# Fitting a minibinder to a GreA/GreB domain protein

A surface that mixes hydrocarbon with charge poses a double problem: a partner must cover the nonpolar groups without stranding the polar ones beside them. This site, on an actinomycete transcription elongation factor GreA/GreB C-terminal domain-containing protein, offered a helical face of leucines and basic residues next to strands and loops bearing valines and carboxylates. An 86-residue minibinder spanned both, and each step altered the best design so far, the parent. All structures and outcomes here are computed predictions, plausible but untested by experiment.

Target sequence: MSERQTPDADTKRRVVDALTERVREELAATQAKVDSEQAASELDPEDVVRADDQSQADDAGDLKPLLERSASRQQEILDAIEALDFSETDTARPGAVIGFDGDRYVLGVVADAFEVDGITYEGIAPDAPVAAAVDGLSAGDSFPIGTRTVRLDFVI

Starting binder: SLSELEQEILKKIISFFRKYFLGSDLSEEEIKERYEKFVKSGKRGKLIEVLKAIKDWLIEQGVFNPDSESFKEAFEDLQLFIKENQ

## 1. Lys19→Asn

Binder Lys19, in helix 1, lay against target Val110, Ala111 and Asp112, with a salt bridge to Asp112 and a backbone hydrogen bond to Ala125. The substitution was predicted to be severely damaging and was discarded. Asparagine only grazed the target around Glu122 to Ala128, probably being too short to maintain those interactions.

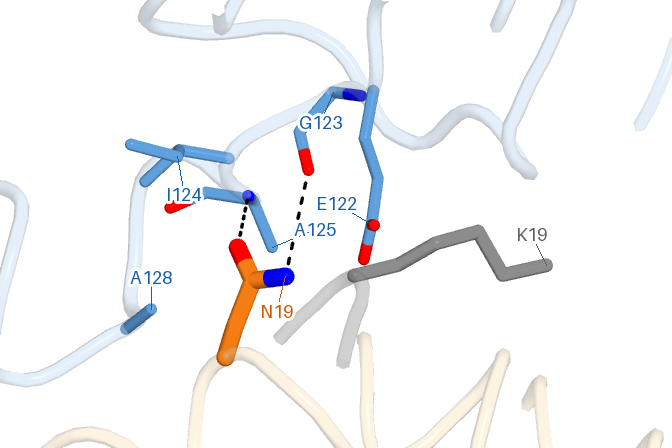
Lys19→Asn near target Glu122, Ile124 and Ala125, with the old side chain gray (superposed on the new pose), the new one orange and target residues blue. These views use one predicted model apiece and draw its polar contacts as dashes; some don't hold up in repeat predictions, and the text doesn't count them.

## 2. Asp25→Thr/Leu80→Tyr

In the binder, loop residue Asp25 brushed target Gly146, while Leu80, in helix 4, rested on target Leu66 and Leu67. The pair was predicted to be very damaging, and the parent stood. Thr25 found no lasting partner, and Tyr80 exchanged Leu66 for target Leu63. A bulky phenol may have suited this leucine patch poorly, though neither change was isolated.

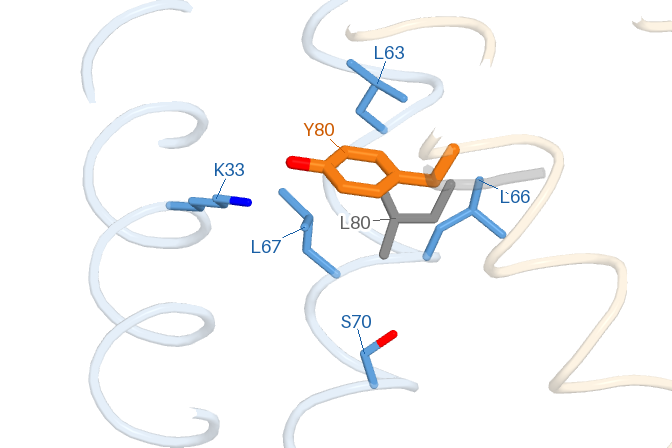
Leu80→Tyr beside target Leu63, Leu66 and Leu67.

## 3. Glu84→Asp

Near the end of helix 4, binder Glu84 lay along target Lys33 and paired with its charge. Shortening it was predicted to be damaging, so glutamate stayed. Aspartate kept the salt bridge but lost the packing, suggesting that reach mattered as well as charge.

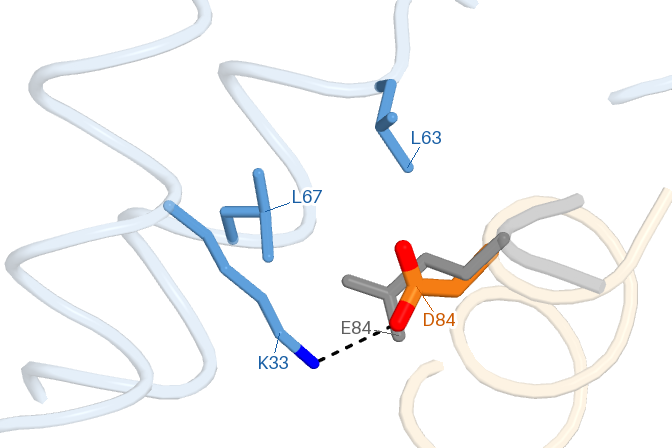
Glu84→Asp with target Lys33, Leu63 and Leu67.

## 4. Glu76→Tyr

Binder Glu76, in helix 4, touched target Leu66 and Arg69 and formed salt bridges with Arg69 and Arg73. Tyrosine was predicted to do severe damage and was rejected. It preserved the packing but not the ion pairs, and binder Lys83 lost contact with target Leu66. The rigid ring may have been awkward here, with nothing replacing the lost charge pairing.

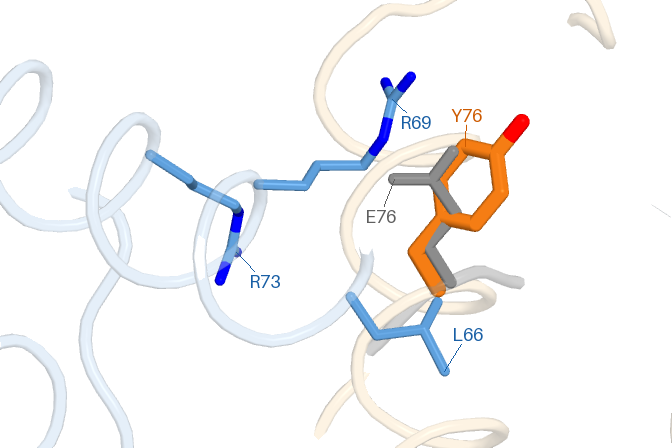
Glu76→Tyr facing target Leu66, Arg69 and Arg73.

## 5. Glu84→Arg

This step returned to binder Glu84, the partner of target Lys33. The prediction was damaging, and the parent was retained. Arginine reached target Leu63 but set a positive charge beside Lys33, so repulsion likely outweighed the added contact.

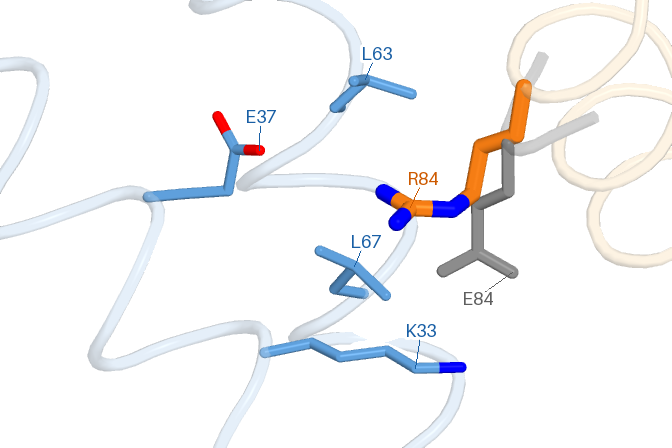
Glu84→Arg near target Lys33, Glu37 and Leu63.

## 6. Leu80→Phe/Lys83→Leu

Binder Leu80 covered target Leu66 and Leu67; Lys83, a turn further along, lay over target Leu63 and Leu66 and hydrogen-bonded to the backbone of Gly61. Together the substitutions were predicted to be strongly damaging and were dropped. Phe80 touched all three leucines, while Leu83 kept only Leu63. An aromatic ring at position 80 was again a suspect, but an unproven one.

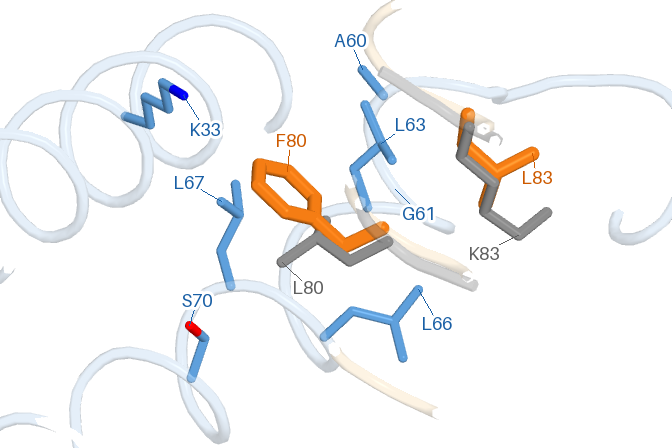
Leu80→Phe/Lys83→Leu against target Gly61, Leu63, Leu66 and Leu67.

## 7. Lys72→Gln

Binder Lys72, in helix 4, had no persistent partner on the target. Glutamine was predicted to be advantageous, and this design became the parent. Gln72 likewise stayed clear of the target, while binder Glu76 lost its salt bridge to target Arg73 and binder Glu84 its packing against target Lys33. The contacts did not explain the gain, and they cautioned against blaming step 3 on lost packing alone.

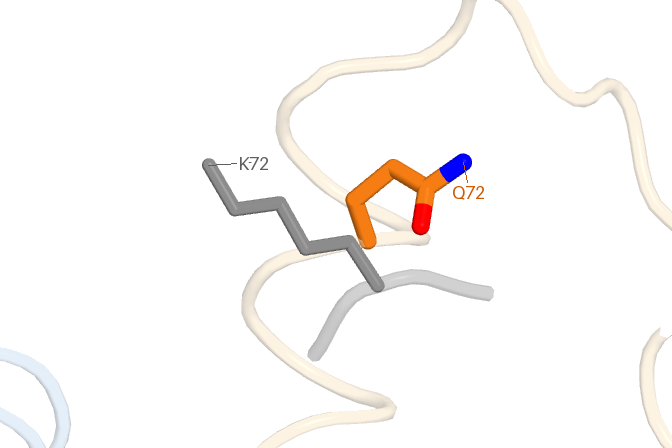
Lys72→Gln, with no target residue near enough to draw.

## 8. Phe71→Gln

The neighboring binder residue, Phe71, only skimmed target Asp127. This substitution was also predicted to be advantageous and was carried forward. Gln71 made similarly faint contact. An amide may have suited the vicinity of a carboxylate better than a phenyl ring, but no new interaction accounted for the result.

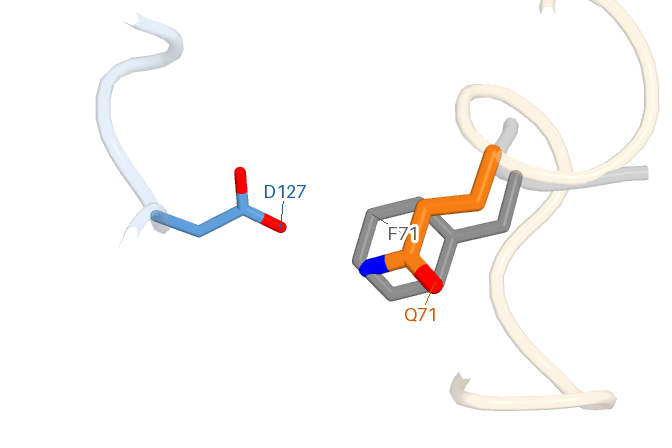
Phe71→Gln near target Asp127.

## 9. Gly23→Leu

In the loop after helix 1, binder Gly23 lightly contacted target Pro129, Val130, Ile145 and Gly146. Severe damage was predicted, and glycine remained. Leucine nestled against target Pro129, Val130, Ala133 and Ile145 and gained a backbone hydrogen bond to Gly146. However, binder Leu22 lost its backbone bond to target Val130, and binder Lys19 and Tyr20 lost some packing. The added bulk probably displaced a well-seated segment.

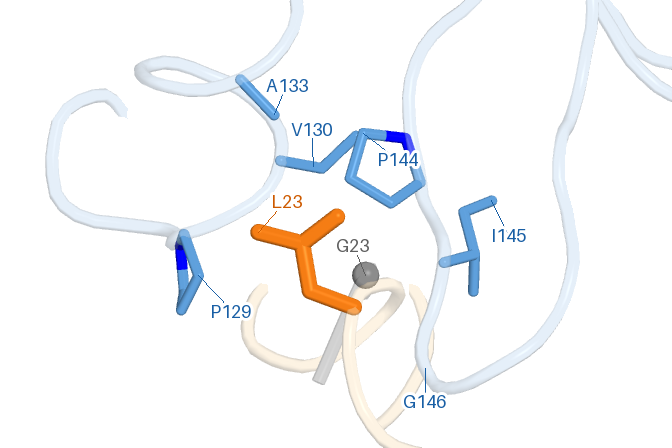
Gly23→Leu among target Pro129, Val130, Ala133 and Ile145.

## 10. Ser24→Phe

Binder Ser24, next in the loop, made glancing contact with target Pro129, Ile145 and Gly146. Phenylalanine was predicted to be tolerated, without clear benefit, and was not adopted. Its ring settled on Pro129, suggesting room for bulk at this edge but little reward.

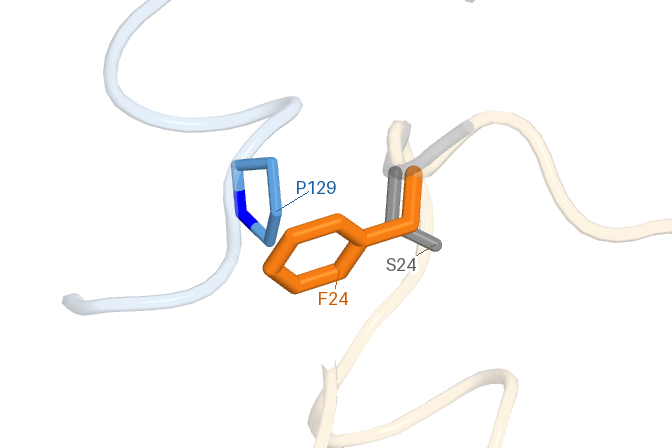
Ser24→Phe beside target Pro129.

## 11. Lys55→Arg

Binder Lys55, in helix 3, did not engage the target. The exchange was predicted to be neutral, leaving the parent unchanged. Arginine made no regular contact either, and conserving the charge away from the interface presumably altered little.

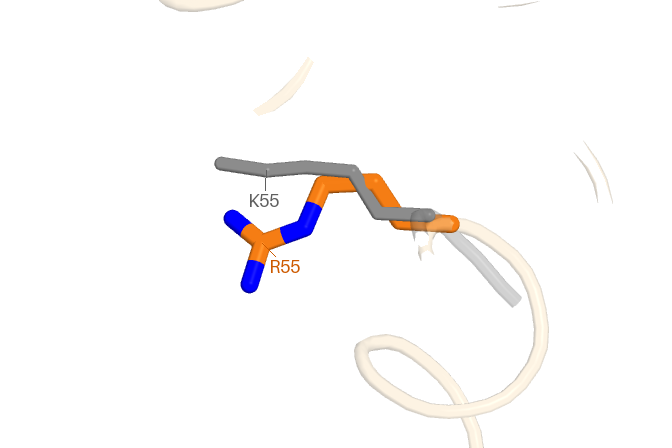
Lys55→Arg, with no target residue within drawing range.

## 12. Lys19→Gln/Lys83→Leu

Binder Lys19 still formed its salt bridge with target Asp112 beside Val110 and Ala111, and binder Lys83 still contacted target Gly61, Leu63 and Leu66. The combination was predicted to be advantageous and became the parent.

Gln19 hydrogen-bonded to target Asp112, Glu122 and the backbone of Ala111, while retaining contact with Val110 and the backbone bond to Ala125. Leu83 touched only target Leu63. Binder Tyr20 gained a hydrogen bond to target Arg73, while binder Ser15 and Arg18 lost theirs to target Asp112 and Tyr105. Glutamine's extra methylene plausibly supplied the reach that asparagine lacked, although the credit could not be divided between the substitutions. Leu83's presence here strengthened the suspicion of Phe80 in step 6.

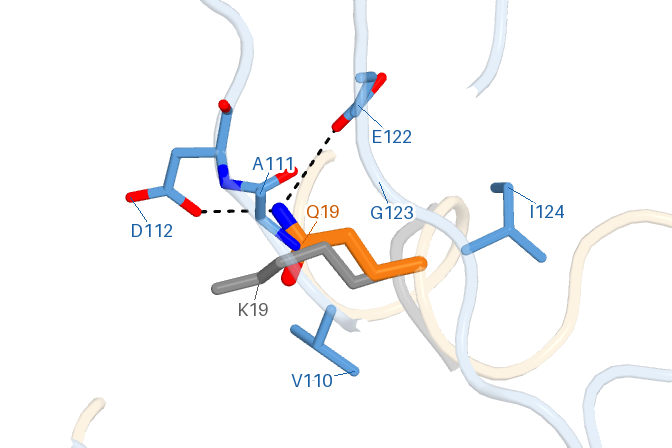
Lys19→Gln with target Val110, Ala111, Asp112 and Glu122.

## 13. Glu76→Lys/Leu83→Phe

Binder Glu76 lay against target Leu66 and paired with target Arg69; binder Leu83 touched target Leu63. The pair was predicted to be tolerated, but it did not displace the parent. Lys76 approached Arg69 despite their like charges, and Phe83 moved onto target Gly61 and Leu66. Binder Glu73 took over the salt bridge to Arg69, perhaps compensating in a way not seen with Tyr76.

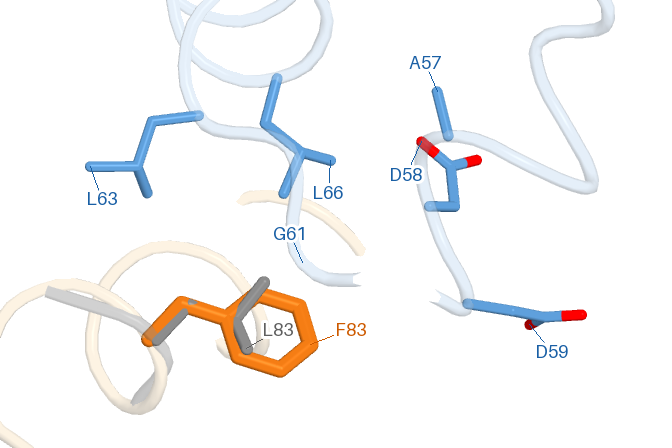
Leu83→Phe near target Gly61, Leu63 and Leu66.

## 14. Tyr20→Ser/Phe21→Val

At the end of helix 1, binder Tyr20 covered target Val110 and Ala125 and hydrogen-bonded to Arg73, while binder Phe21 brushed target Ala128 and Pro129. Replacing both was predicted to be highly damaging, and they were retained. The smaller residues scarcely reached the target; binder Gln19 also lost its hold on target Val110 and Glu122, and binder Leu22 on target Tyr105. The rings probably seated this segment, though their separate contributions were unresolved.

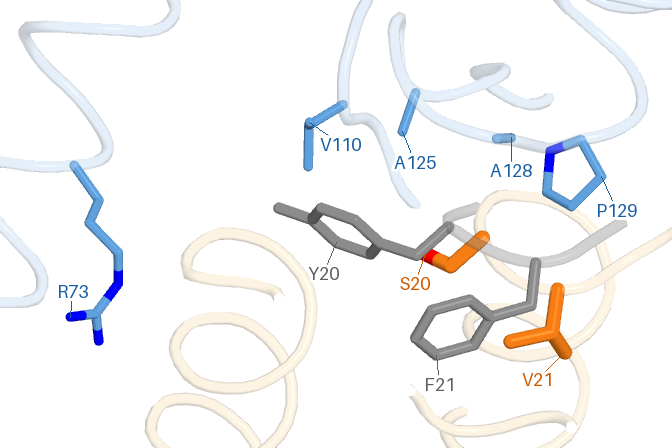
Tyr20→Ser/Phe21→Val near target Arg73, Val110, Ala125 and Pro129.

## 15. Glu73→Asp/Leu83→Phe

Binder Glu73, in helix 4, sat near the like charge of target Glu76, and binder Leu83 rested on target Leu63. The predicted effect was neutral, so the parent was kept. Asp73 only grazed target Arg73, Phe83 touched target Leu63 and Leu66, and binder Gln19 lost its hydrogen bond to target Glu122. Small gains and losses may have cancelled.

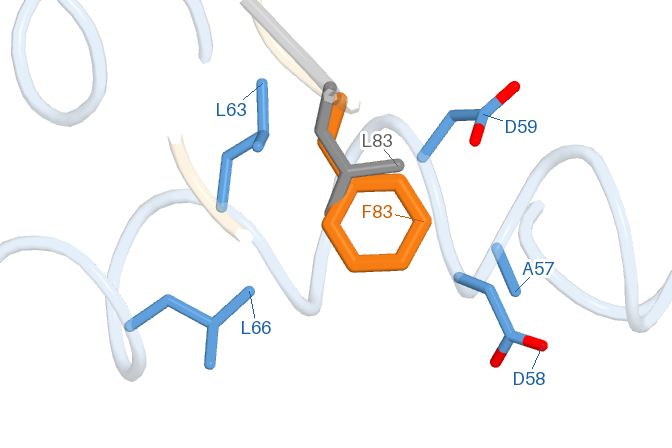
Leu83→Phe beside target Leu63 and Leu66.

## What the site favors

The best design came from step 12 and carried Lys19→Gln/Phe71→Gln/Lys72→Gln/Lys83→Leu. It was predicted to be far better than the start, with a confidently modelled interface.

Final binder: SLSELEQEILKKIISFFRQYFLGSDLSEEEIKERYEKFVKSGKRGKLIEVLKAIKDWLIEQGVFNPDSESQQEAFEDLQLFILENQ

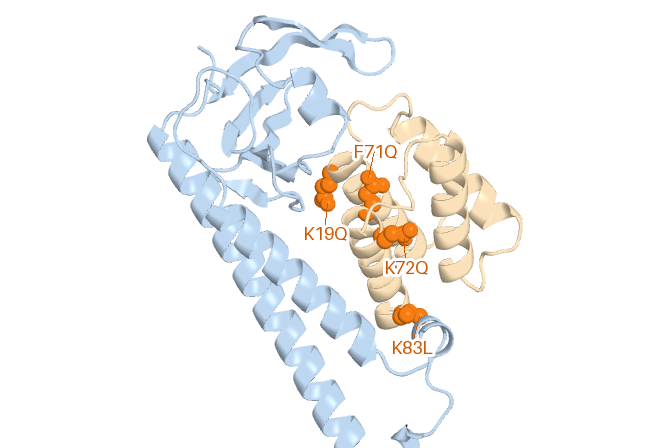
The final complex, with the target pale blue, the binder pale orange and the substituted side chains as orange spheres.

On the strands and loops, the predictions favored binder Arg18 paired with target Glu122, a long hydrogen-bonding side chain at position 19, and aromatics at 20 and 21. Binder Leu22 supplied hydrocarbon against target Phe100, Tyr105 and Val130, with glycine preferred beside it.

On the helical face, they favored binder Leu80 against target Leu66 and Leu67, and accepted leucine or phenylalanine at 83. Binder carboxylates met the target's bases: Glu76 with Arg69, Asp77 with Arg73, and Glu84 with Lys33, although the charge at 76 appeared negotiable. Glutamine was preferred at binder positions 71 and 72, for reasons the contacts left open.

The predictions argued against asparagine at binder position 19, shrinking 20 and 21 together, bulk at 23, tyrosine at 76, a shorter or positive residue at 84 and, less certainly, aromatics at 80. Added contact was favored only so far as it left the existing fit intact.